# Fitting a minibinder to a phosphatase-like domain

A surface rich in leucine, isoleucine and aromatic rings poses a problem of fit: a binder has to cover the nonpolar side chains without crowding them, while accommodating the polar groups around them. Such a site lies on the helices and neighboring strand and loop of this target, the beta-lactamase hydrolase-like protein phosphatase-like domain-containing protein from Cyanophyceae. Nothing was tested at the bench, so all structures and binding effects here are model predictions.

Target sequence: MSLSIRNISDLISVAGQPDPNQFESLASQGFRSVINLRPYAEPGATAEDQHRIESLGLPYVHLPITYSEITPSVIDSAVQQVHSLPKPLLIYCKSSLRAILLSLFYEITYQYQTSRASAAK

Starting binder, 75 residues: MPEIQKNLLSFKEAFLYVIATAPKLSEEEKEELRSEYLRFIDSLPSGKYSEKDLEAVLEKMYTLVEAIAKRRANQ

Computed backbone of the complex, before any changes:
């Protein structure tokens, strides 16, 4: 079963929860960092993703976000974290909805680029 | 589900905050995003919202953000 990745911009892509065997393809697709938005208390979430991602040489950030607690301080901190990480960046959660939300916050705050700004496509 | 309705309200307030504080948007672009987002949100039926409604809100915002980005790229 393949991981469905959605490109929000040349710099940011989003996905739902990868299966354990899907992480290896992230490095071969050119991603330079990964953010996991799932709190570990969330059913089906696991801290073991960190080891899999880091074993591929990719920086991993655990940035837990719940729908019910999206405050200005959470938004500002999360957007700054997205900004600070090497691109292309993959952001994932369970079904990608939180990842889409954060990626749009980032685009509104920091980036208005064309797809032609990226050498990768 | 009461949680889905709470999440939609949280999305609305979060997007309005981000639009209002966006340092790279002109006041005209902020008003465009705010007014189009509110028009879309206000058109949703009141009552219980589904996960499909959350997806629709995100797709609308994606479209609006992309439209501004494309205009800037073509200037």
């Amino acid at each position: 079963m393949s991981l469905s990745i959605r490109n929000i911009s040349d710099l940011i892509s989003v996905a739902g929860q990868p299966d354990p065997n899907q992480f290896e393809s992230l490095a071969s697709q050119g991603f330079r960092s990964v953010i996991n938005l799932r709190p570990y208390a969330e059913p089906g979430a696991t801290a073991e993703d960190q080891h899999r991602i880091e074993s591929l040489g990719l920086p991993y950030v655990h940035l837990p976000i719940t729908y019910s607690e999206i405050t200005p301080s959470v938004i500002d901190s999360a957007v700054q974290q997205v900004h600070s990480l090497p691109k292309p960046l993959l952001i994932y959660c369970k079904s990608s909805l939180r990842a889409i939300l954060l990626s749009l916050f980032y685009e509104i705050t920091y980036q208005y680029q064309t797809s032609r700004a990226s050498a990768a496509k | 589900m009461p949680e889905i309705q709470k999440n939609l309200l949280s999305f609305k307030e979060a997007f309005l905050y981000v639009i209002a504080t966006a340092p790279k948007l002109s006041e005209e672009e902020k008003e465009e995003l705010r007014s189009e987002y509110l028009r879309f949100i206000d058109s949703l039926p009141s009552g219980k919202y589904s996960e499909k409604d959350l997806e629709a809100v995100l797709e609308k915002m994606y479209t609006l953000v992309e439209a501004i980005a494309k205009r800037r790229a073509n200037q």

At the start, binder helix 1 lay against target Y67, I75, L101, F105 and I108. The following loop reached target T109 and Y112, while helix 3 ran from target L97 past L104 to Y112. Each candidate was made from the best design so far, called the baseline, and compared with it. All edits were to the binder.

## 1. P23->V/E59->L

One would expect the P23->V/E59->L variant to bind the target far more weakly than the baseline. Binder P23, in the loop, had rested on target T109, and E59, in helix 3, had formed a salt bridge with target R6. After the edits, the model could not place the binder reliably.

Valine lacks proline's backbone restraint, and leucine cannot pair with a positive charge. Either loss might have mattered, but their effects could not be separated. The starting design remained the baseline.

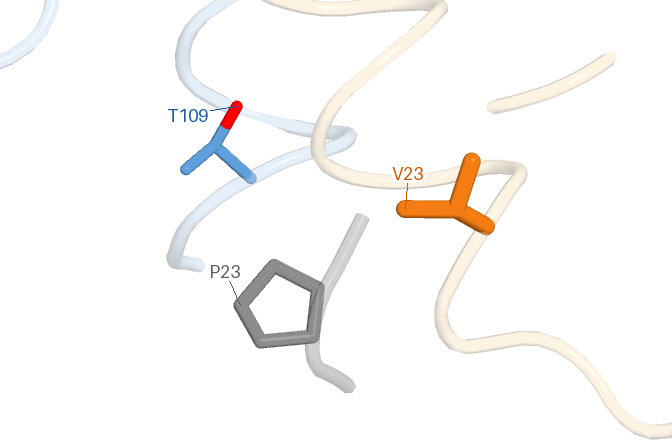
P23->V near target T109, with the variant laid onto the earlier pose; close-ups show the old side chain in gray, the new one in orange and target residues in blue. Here and below, any dashes link polar atoms that lie close in one sampled model; a bond that most other predictions lack is treated as absent in the text.

## 2. V18->L

The computed call for V18->L was that binding went sharply down. In helix 1, valine had nestled against target I75, F105 and I108. Leucine kept I75 and F105, but met P72 and L101 instead of I108. Next door, binder Y17 lost its packing on target I75 and its hydrogen bond to D76.

The longer side chain probably disturbed how the helix sat, showing that even a conservative swap can be costly. The edit was dropped.

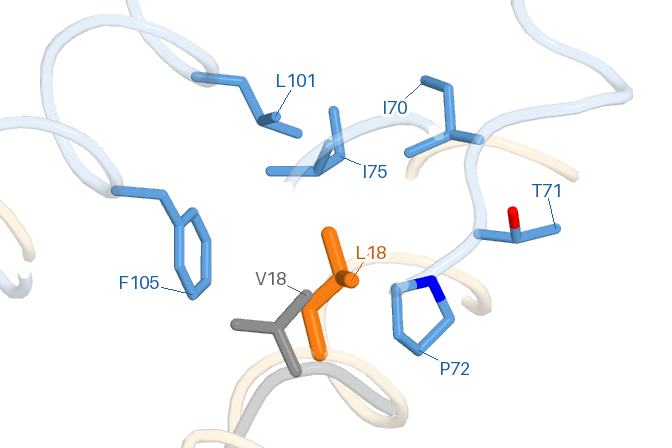
V18->L among target P72, I75, L101 and F105, with the old binder laid onto the new pose.

## 3. Y62->H

Think of Y62->H as a predicted upgrade to binding. Tyrosine in helix 3 had lain against target I8 and L104. Histidine kept both and added a hydrogen bond to the I8 backbone. Elsewhere, binder A14 reached target I70 and binder L58 reached target L104, while binder E55 left target L97.

A smaller, polar ring may have suited this meeting of exposed backbone and nonpolar side chains, letting the neighbors settle. This candidate became the baseline.

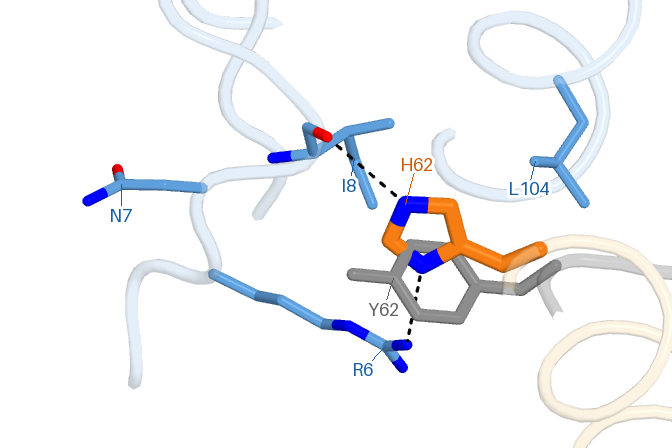
Y62->H beside target R6, N7, I8 and L104.

## 4. L9->A

Carrying L9->A, the modelled complex appeared as stable as the baseline. Neither leucine nor alanine at this helix 1 position made lasting contact with the target, so trimming the side chain presumably removed nothing the interface used. The baseline kept L9.

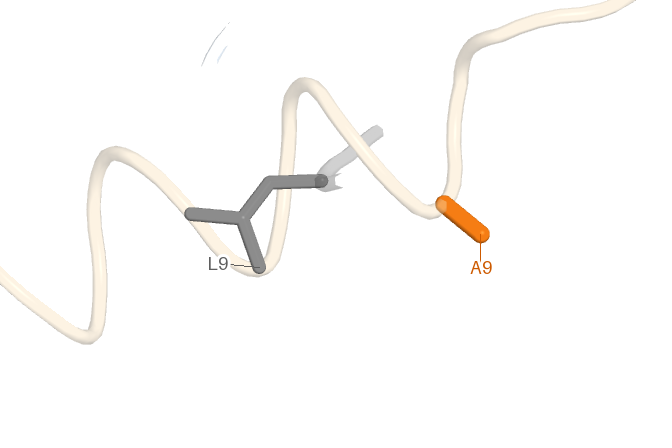
L9->A, with the old binder laid onto the new pose and no target residue close enough to draw.

## 5. L25->F

Modeling suggested that, upon L25->F, the binder retained its affinity for the target. Leucine in the loop had touched target Y112, and phenylalanine covered I108 as well. Binder K24 traded its packing on target Y112 for packing on Y110 and hydrogen bonds to the backbones of both.

Meanwhile, binder H62 lost its hydrogen bond to target I8, and binder R72 stopped packing on target Y112. Gains and losses may have cancelled, and the edit was not adopted.

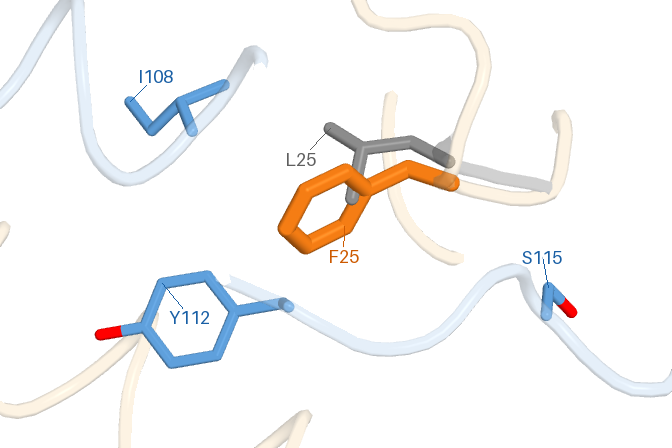
L25->F with target I108, Y112 and S115.

## 6. L25->E

With L25->E swapped in, the design ended up a weaker binder in the prediction. Glutamate still lay against target Y112, as leucine had, although binder K24 lost its own contact with that residue. A carboxylate is costly to shield from water and found no charged partner here, which could explain the decline. Leucine stayed.

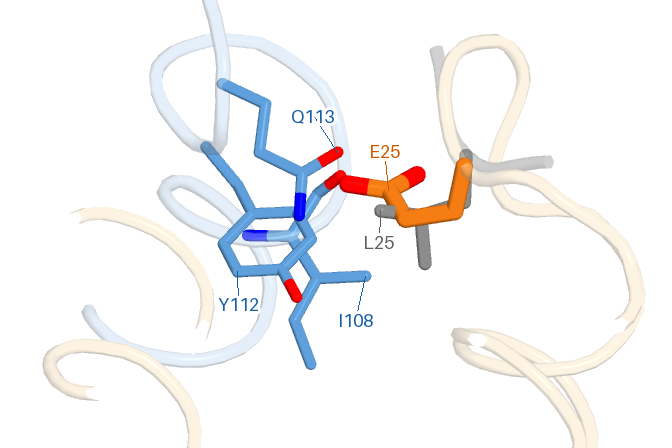
L25->E near target I108, Y112 and Q113.

## 7. V18->M

One would expect the V18->M variant to hold the target much more weakly than the baseline. Methionine kept valine's contacts with target I75 and F105 but lost I108, and the binder shifted. Binder L25 picked up target I108 as binder F15 let go of it.

As with leucine at this position, binder Y17 lost both target I75 and the hydrogen bond to D76. Even a flexible side chain seemed too long for this spot, and V18 was retained.

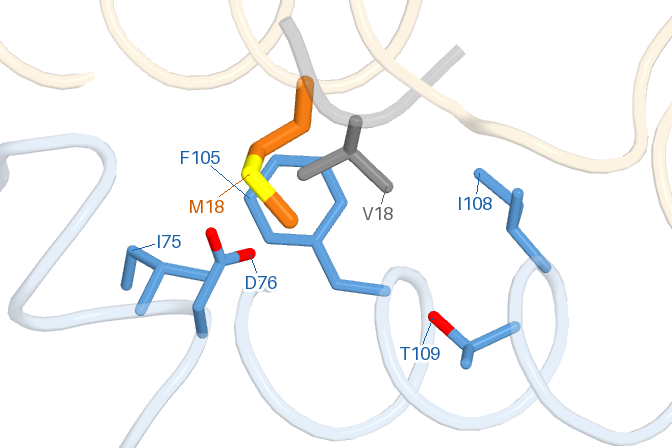
V18->M among target I75, D76, F105, I108 and T109.

## 8. L54->F

For L54->F, the model's call was that binding stayed flat. Both side chains at this helix 3 position leaned on target L97, while binder A14 lost touch with target I70. The ring found no new partner, so its extra nonpolar surface apparently went unused. The baseline was unchanged.

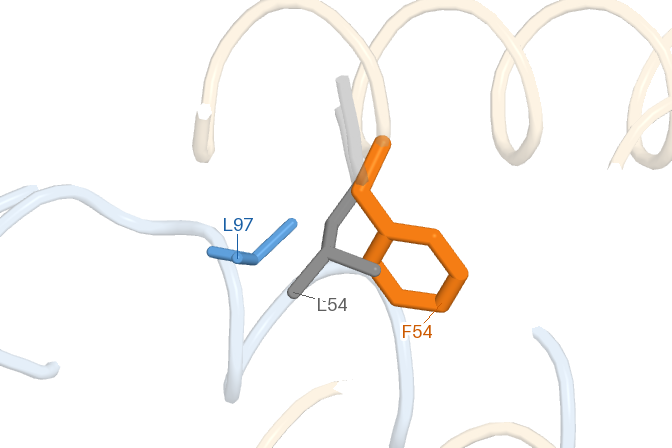
L54->F against target L97.

## 9. F15->V/H62->Y

F15->V/H62->Y was best read as a neutral pair of edits for predicted binding. In helix 1, F15 had spanned target L101, L104, F105 and I108, whereas valine reached only F105. In helix 3, tyrosine kept histidine's packing and backbone hydrogen bond with target I8, but exchanged L104 for E107. Binder M61 took up contact with target L104 as binder L58 lost it.

The contacts did not explain why giving up so much packing cost so little. Tyrosine evidently could make the I8 hydrogen bond too, so histidine's earlier advantage may have depended on its surroundings. Neither edit was kept.

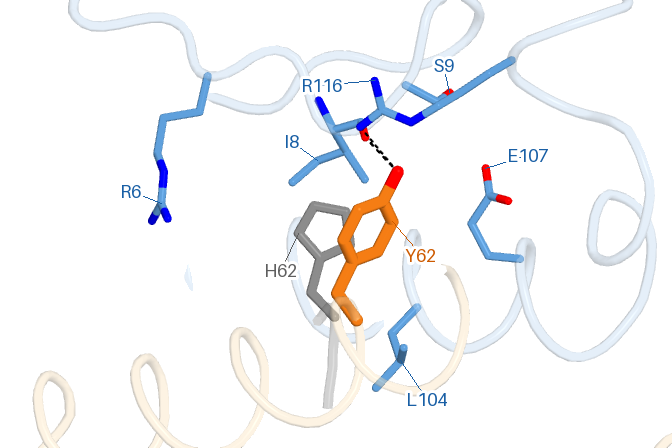
H62->Y with target R6, I8, L104 and E107.

## 10. L25->T

With L25->T, the computed complex looked about as stable as the baseline. Threonine gave up leucine's contact with target Y112 and had no consistent partner, and binder A14 left target I70. Packing from this loop position therefore seemed dispensable, and a small, uncharged polar group was tolerated. L25 remained.

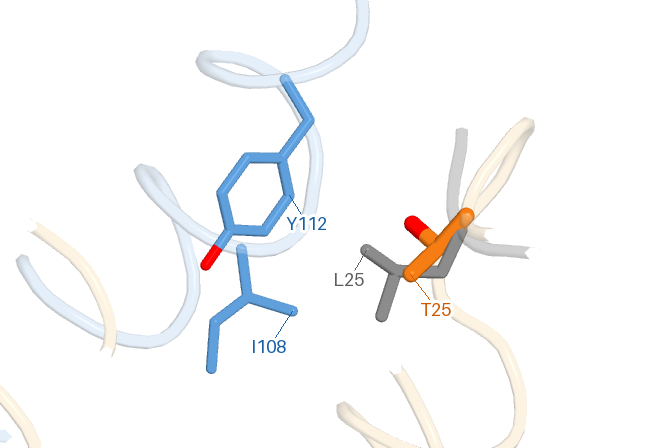
L25->T near target I108 and Y112.

## 11. V18->L/A22->L

Modeling suggested that, upon V18->L/A22->L, the binder lost a great deal of affinity. V18 had sat against target I75, F105 and I108, while A22, in the loop, had only grazed I108. The variant had no dependable placement from which to read new contacts.

V18->L alone had already caused a large predicted loss in the starting design, so it could account for this result, leaving the effect of A22->L unknown. Both edits were discarded.

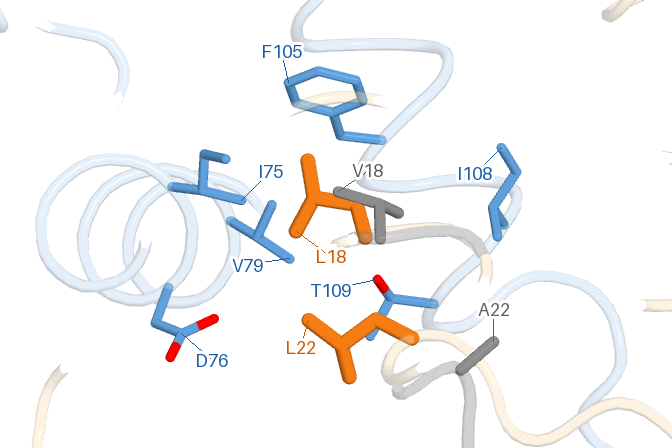
V18->L/A22->L near target I75, F105, I108 and T109, with the variant laid onto the earlier pose.

## 12. L25->K

Swapping in L25->K gave what was expected to be a weaker binder. Lysine left leucine's partner, target Y112, for I108 and Q111. Binder I19 gained target I108, and binder E55 formed a hydrogen bond to target S96. Binder A14, K24 and E51 lost target I70, Y112 and L97, respectively.

Across the variants at position 25, the uncharged residues were tolerated and both charged ones fared worse. Charge of either sign thus seemed ill suited to this largely nonpolar patch. The baseline stood.

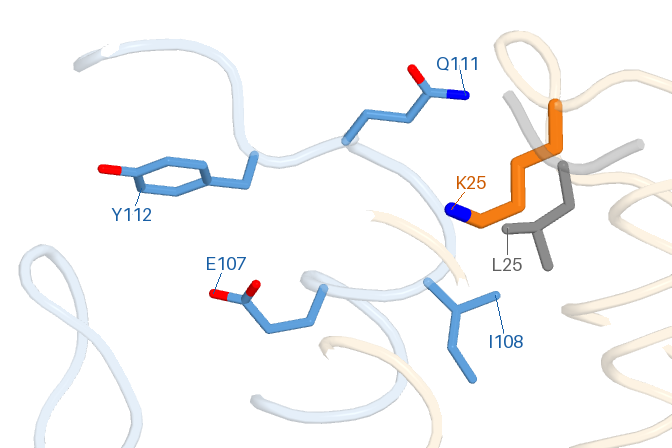
L25->K with target E107, I108, Q111 and Y112.

## 13. R72->Y

The R72->Y variant would be expected to bind more weakly than the baseline. Arginine in helix 3 had packed on target Y112 and donated a hydrogen bond to its backbone. Tyrosine touched Y112 and Q113 but made no such bond. Binder A22 gained target I108, while binder A14 lost target I70.

A rigid, neutral ring may have fitted here less well than a flexible, positively charged chain. Arginine was kept.

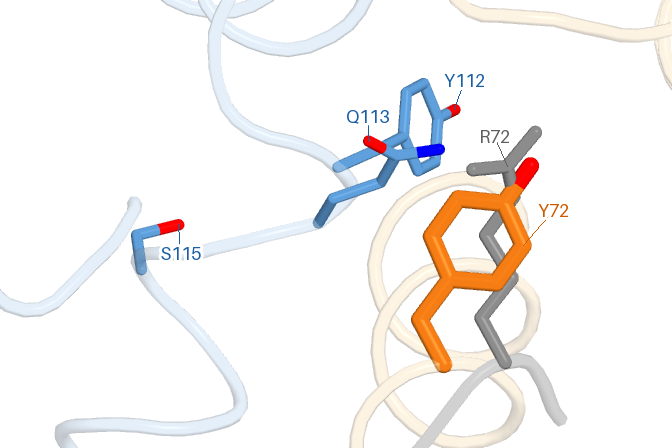
R72->Y beside target Y112, Q113 and S115.

## 14. K24->Y

The predicted call for K24->Y was that binding went up. Lysine in the loop had lain along target Y112 and Q113. Tyrosine kept those contacts, extended to Y110 and formed a hydrogen bond to Q113.

Its broad ring and hydrogen-bonding ability plausibly matched this mix of aromatic and amide groups. The candidate became the baseline, now carrying Y24 and H62.

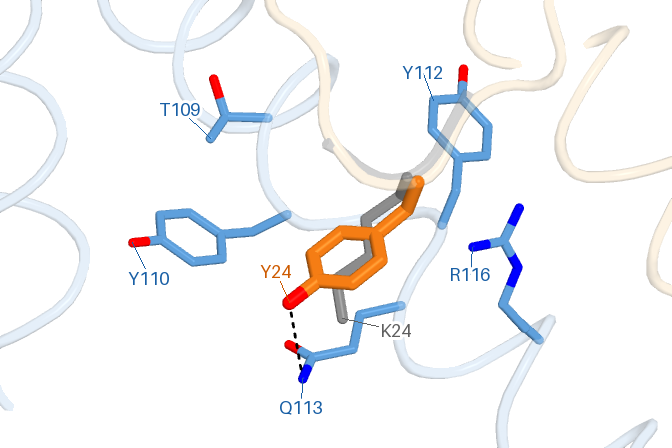
K24->Y among target T109, Y110, Y112, Q113 and R116.

## 15. Y24->V

Think of Y24->V as a downgrade to modelled binding. Valine touched only target Y112, giving up tyrosine's packing on Y110 and Q113 and its hydrogen bond to Q113. Nonpolar character alone seemed insufficient, and this loop position probably needed reach, a polar group or both. Y24 stayed.

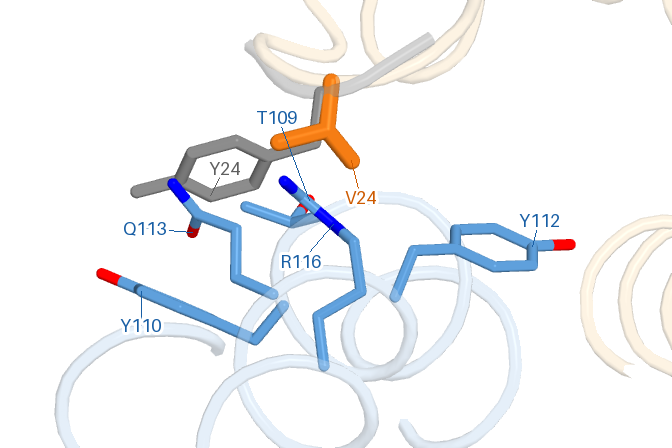
Y24->V near target Y110, Y112 and Q113.

## 16. P23->A/L54->F

Carrying P23->A/L54->F, the predicted complex appeared far less stable than the baseline. The binder docked in a different arrangement. Position 23 moved from target T109 to Y67, and position 54, previously just brushing target L97, landed on E107, I108, Q111 and Y112.

L54->F alone had been neutral on an earlier baseline, so suspicion fell on losing the proline, which may have held the loop in shape. That remained an inference, because P23 was never edited alone. Neither edit was carried forward.

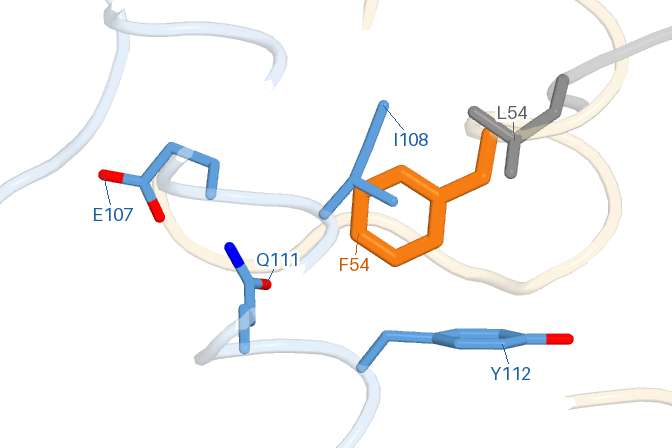
L54->F against target E107, I108, Q111 and Y112, with the old binder laid onto the new pose.

## 17. N7->I/V65->I

Modeling suggested that, upon N7->I/V65->I, the binder gained affinity. In helix 1, asparagine had been touching target S68, whereas isoleucine lay against Y67. In helix 3, I65 kept valine's packing on target I108 and its backbone hydrogen bond to Y112, and also reached L104. Binder M61 gained target L104 and I108, while binder E51 lost a hydrogen bond to target S95.

Both edits placed more hydrocarbon against nonpolar surface, a plausible source of the gain, though neither could be credited alone. The pair joined the baseline.

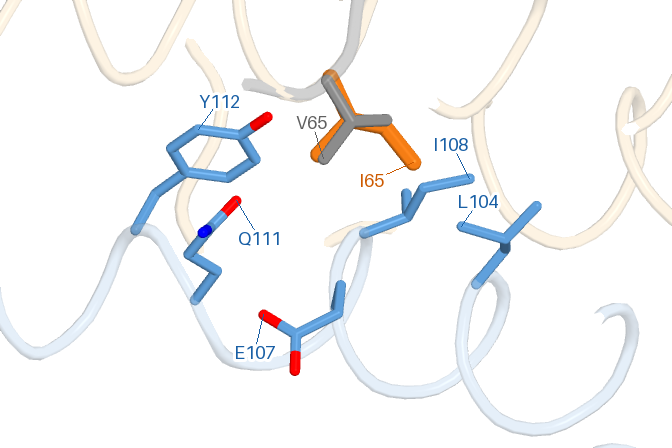
V65->I with target L104, E107, I108, Q111 and Y112.

## 18. R72->K

With R72->K swapped in, the design was predicted to bind about as well as the baseline. Lysine kept arginine's packing on target Y112 but not the hydrogen bond to its backbone.

Losing that bond was therefore unlikely to explain, by itself, the decline with tyrosine. Flexibility or positive charge, both shared by lysine and arginine, better fitted the results. The baseline kept R72.

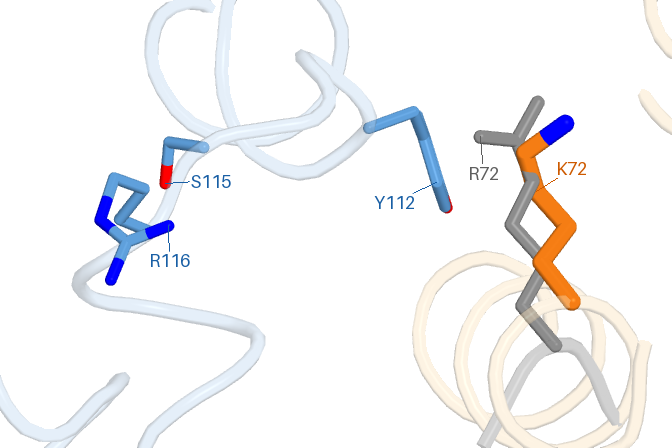
R72->K near target Y112, S115 and R116.

## What this target wants from a binder

The best design carried N7->I/K24->Y/Y62->H/V65->I. It was predicted to bind far better than the starting design, and its interface was modelled with confidence.

Final sequence: MPEIQKILLSFKEAFLYVIATAPYLSEEEKEELRSEYLRFIDSLPSGKYSEKDLEAVLEKMHTLIEAIAKRRANQ

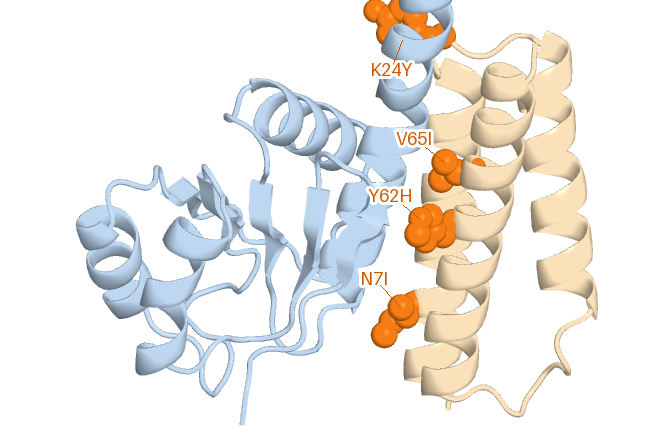
The whole final complex, with the target in pale blue, the binder in pale orange and side chains that differ from the start as orange spheres.

The predictions favored a closely fitted nonpolar center. On helix 1, binder I7 and F11 covered target Y67, F15 and V18 lay against target F105 and I108, and Y17 formed a hydrogen bond to target D76. Position 18 preferred compact valine to longer side chains. On helix 3, binder L58, M61 and I65 covered target L104 and its nonpolar neighbors, although the isoleucines at 7 and 65 were only ever judged together.

Around that center, the predictions favored a small polar ring at binder position 62 beside the target I8 backbone, and tyrosine at 24 across target Y110, Y112 and Q113. Near target Y112, position 25 did best uncharged, and position 72 with a flexible, positive side chain.

The edits to avoid, by these predictions, were leucine or methionine at 18, valine at 24, either charge at 25 and tyrosine at 72. Keeping binder P23 and the salt bridge from binder E59 to target R6 also looked prudent, though the evidence for both came only from paired edits.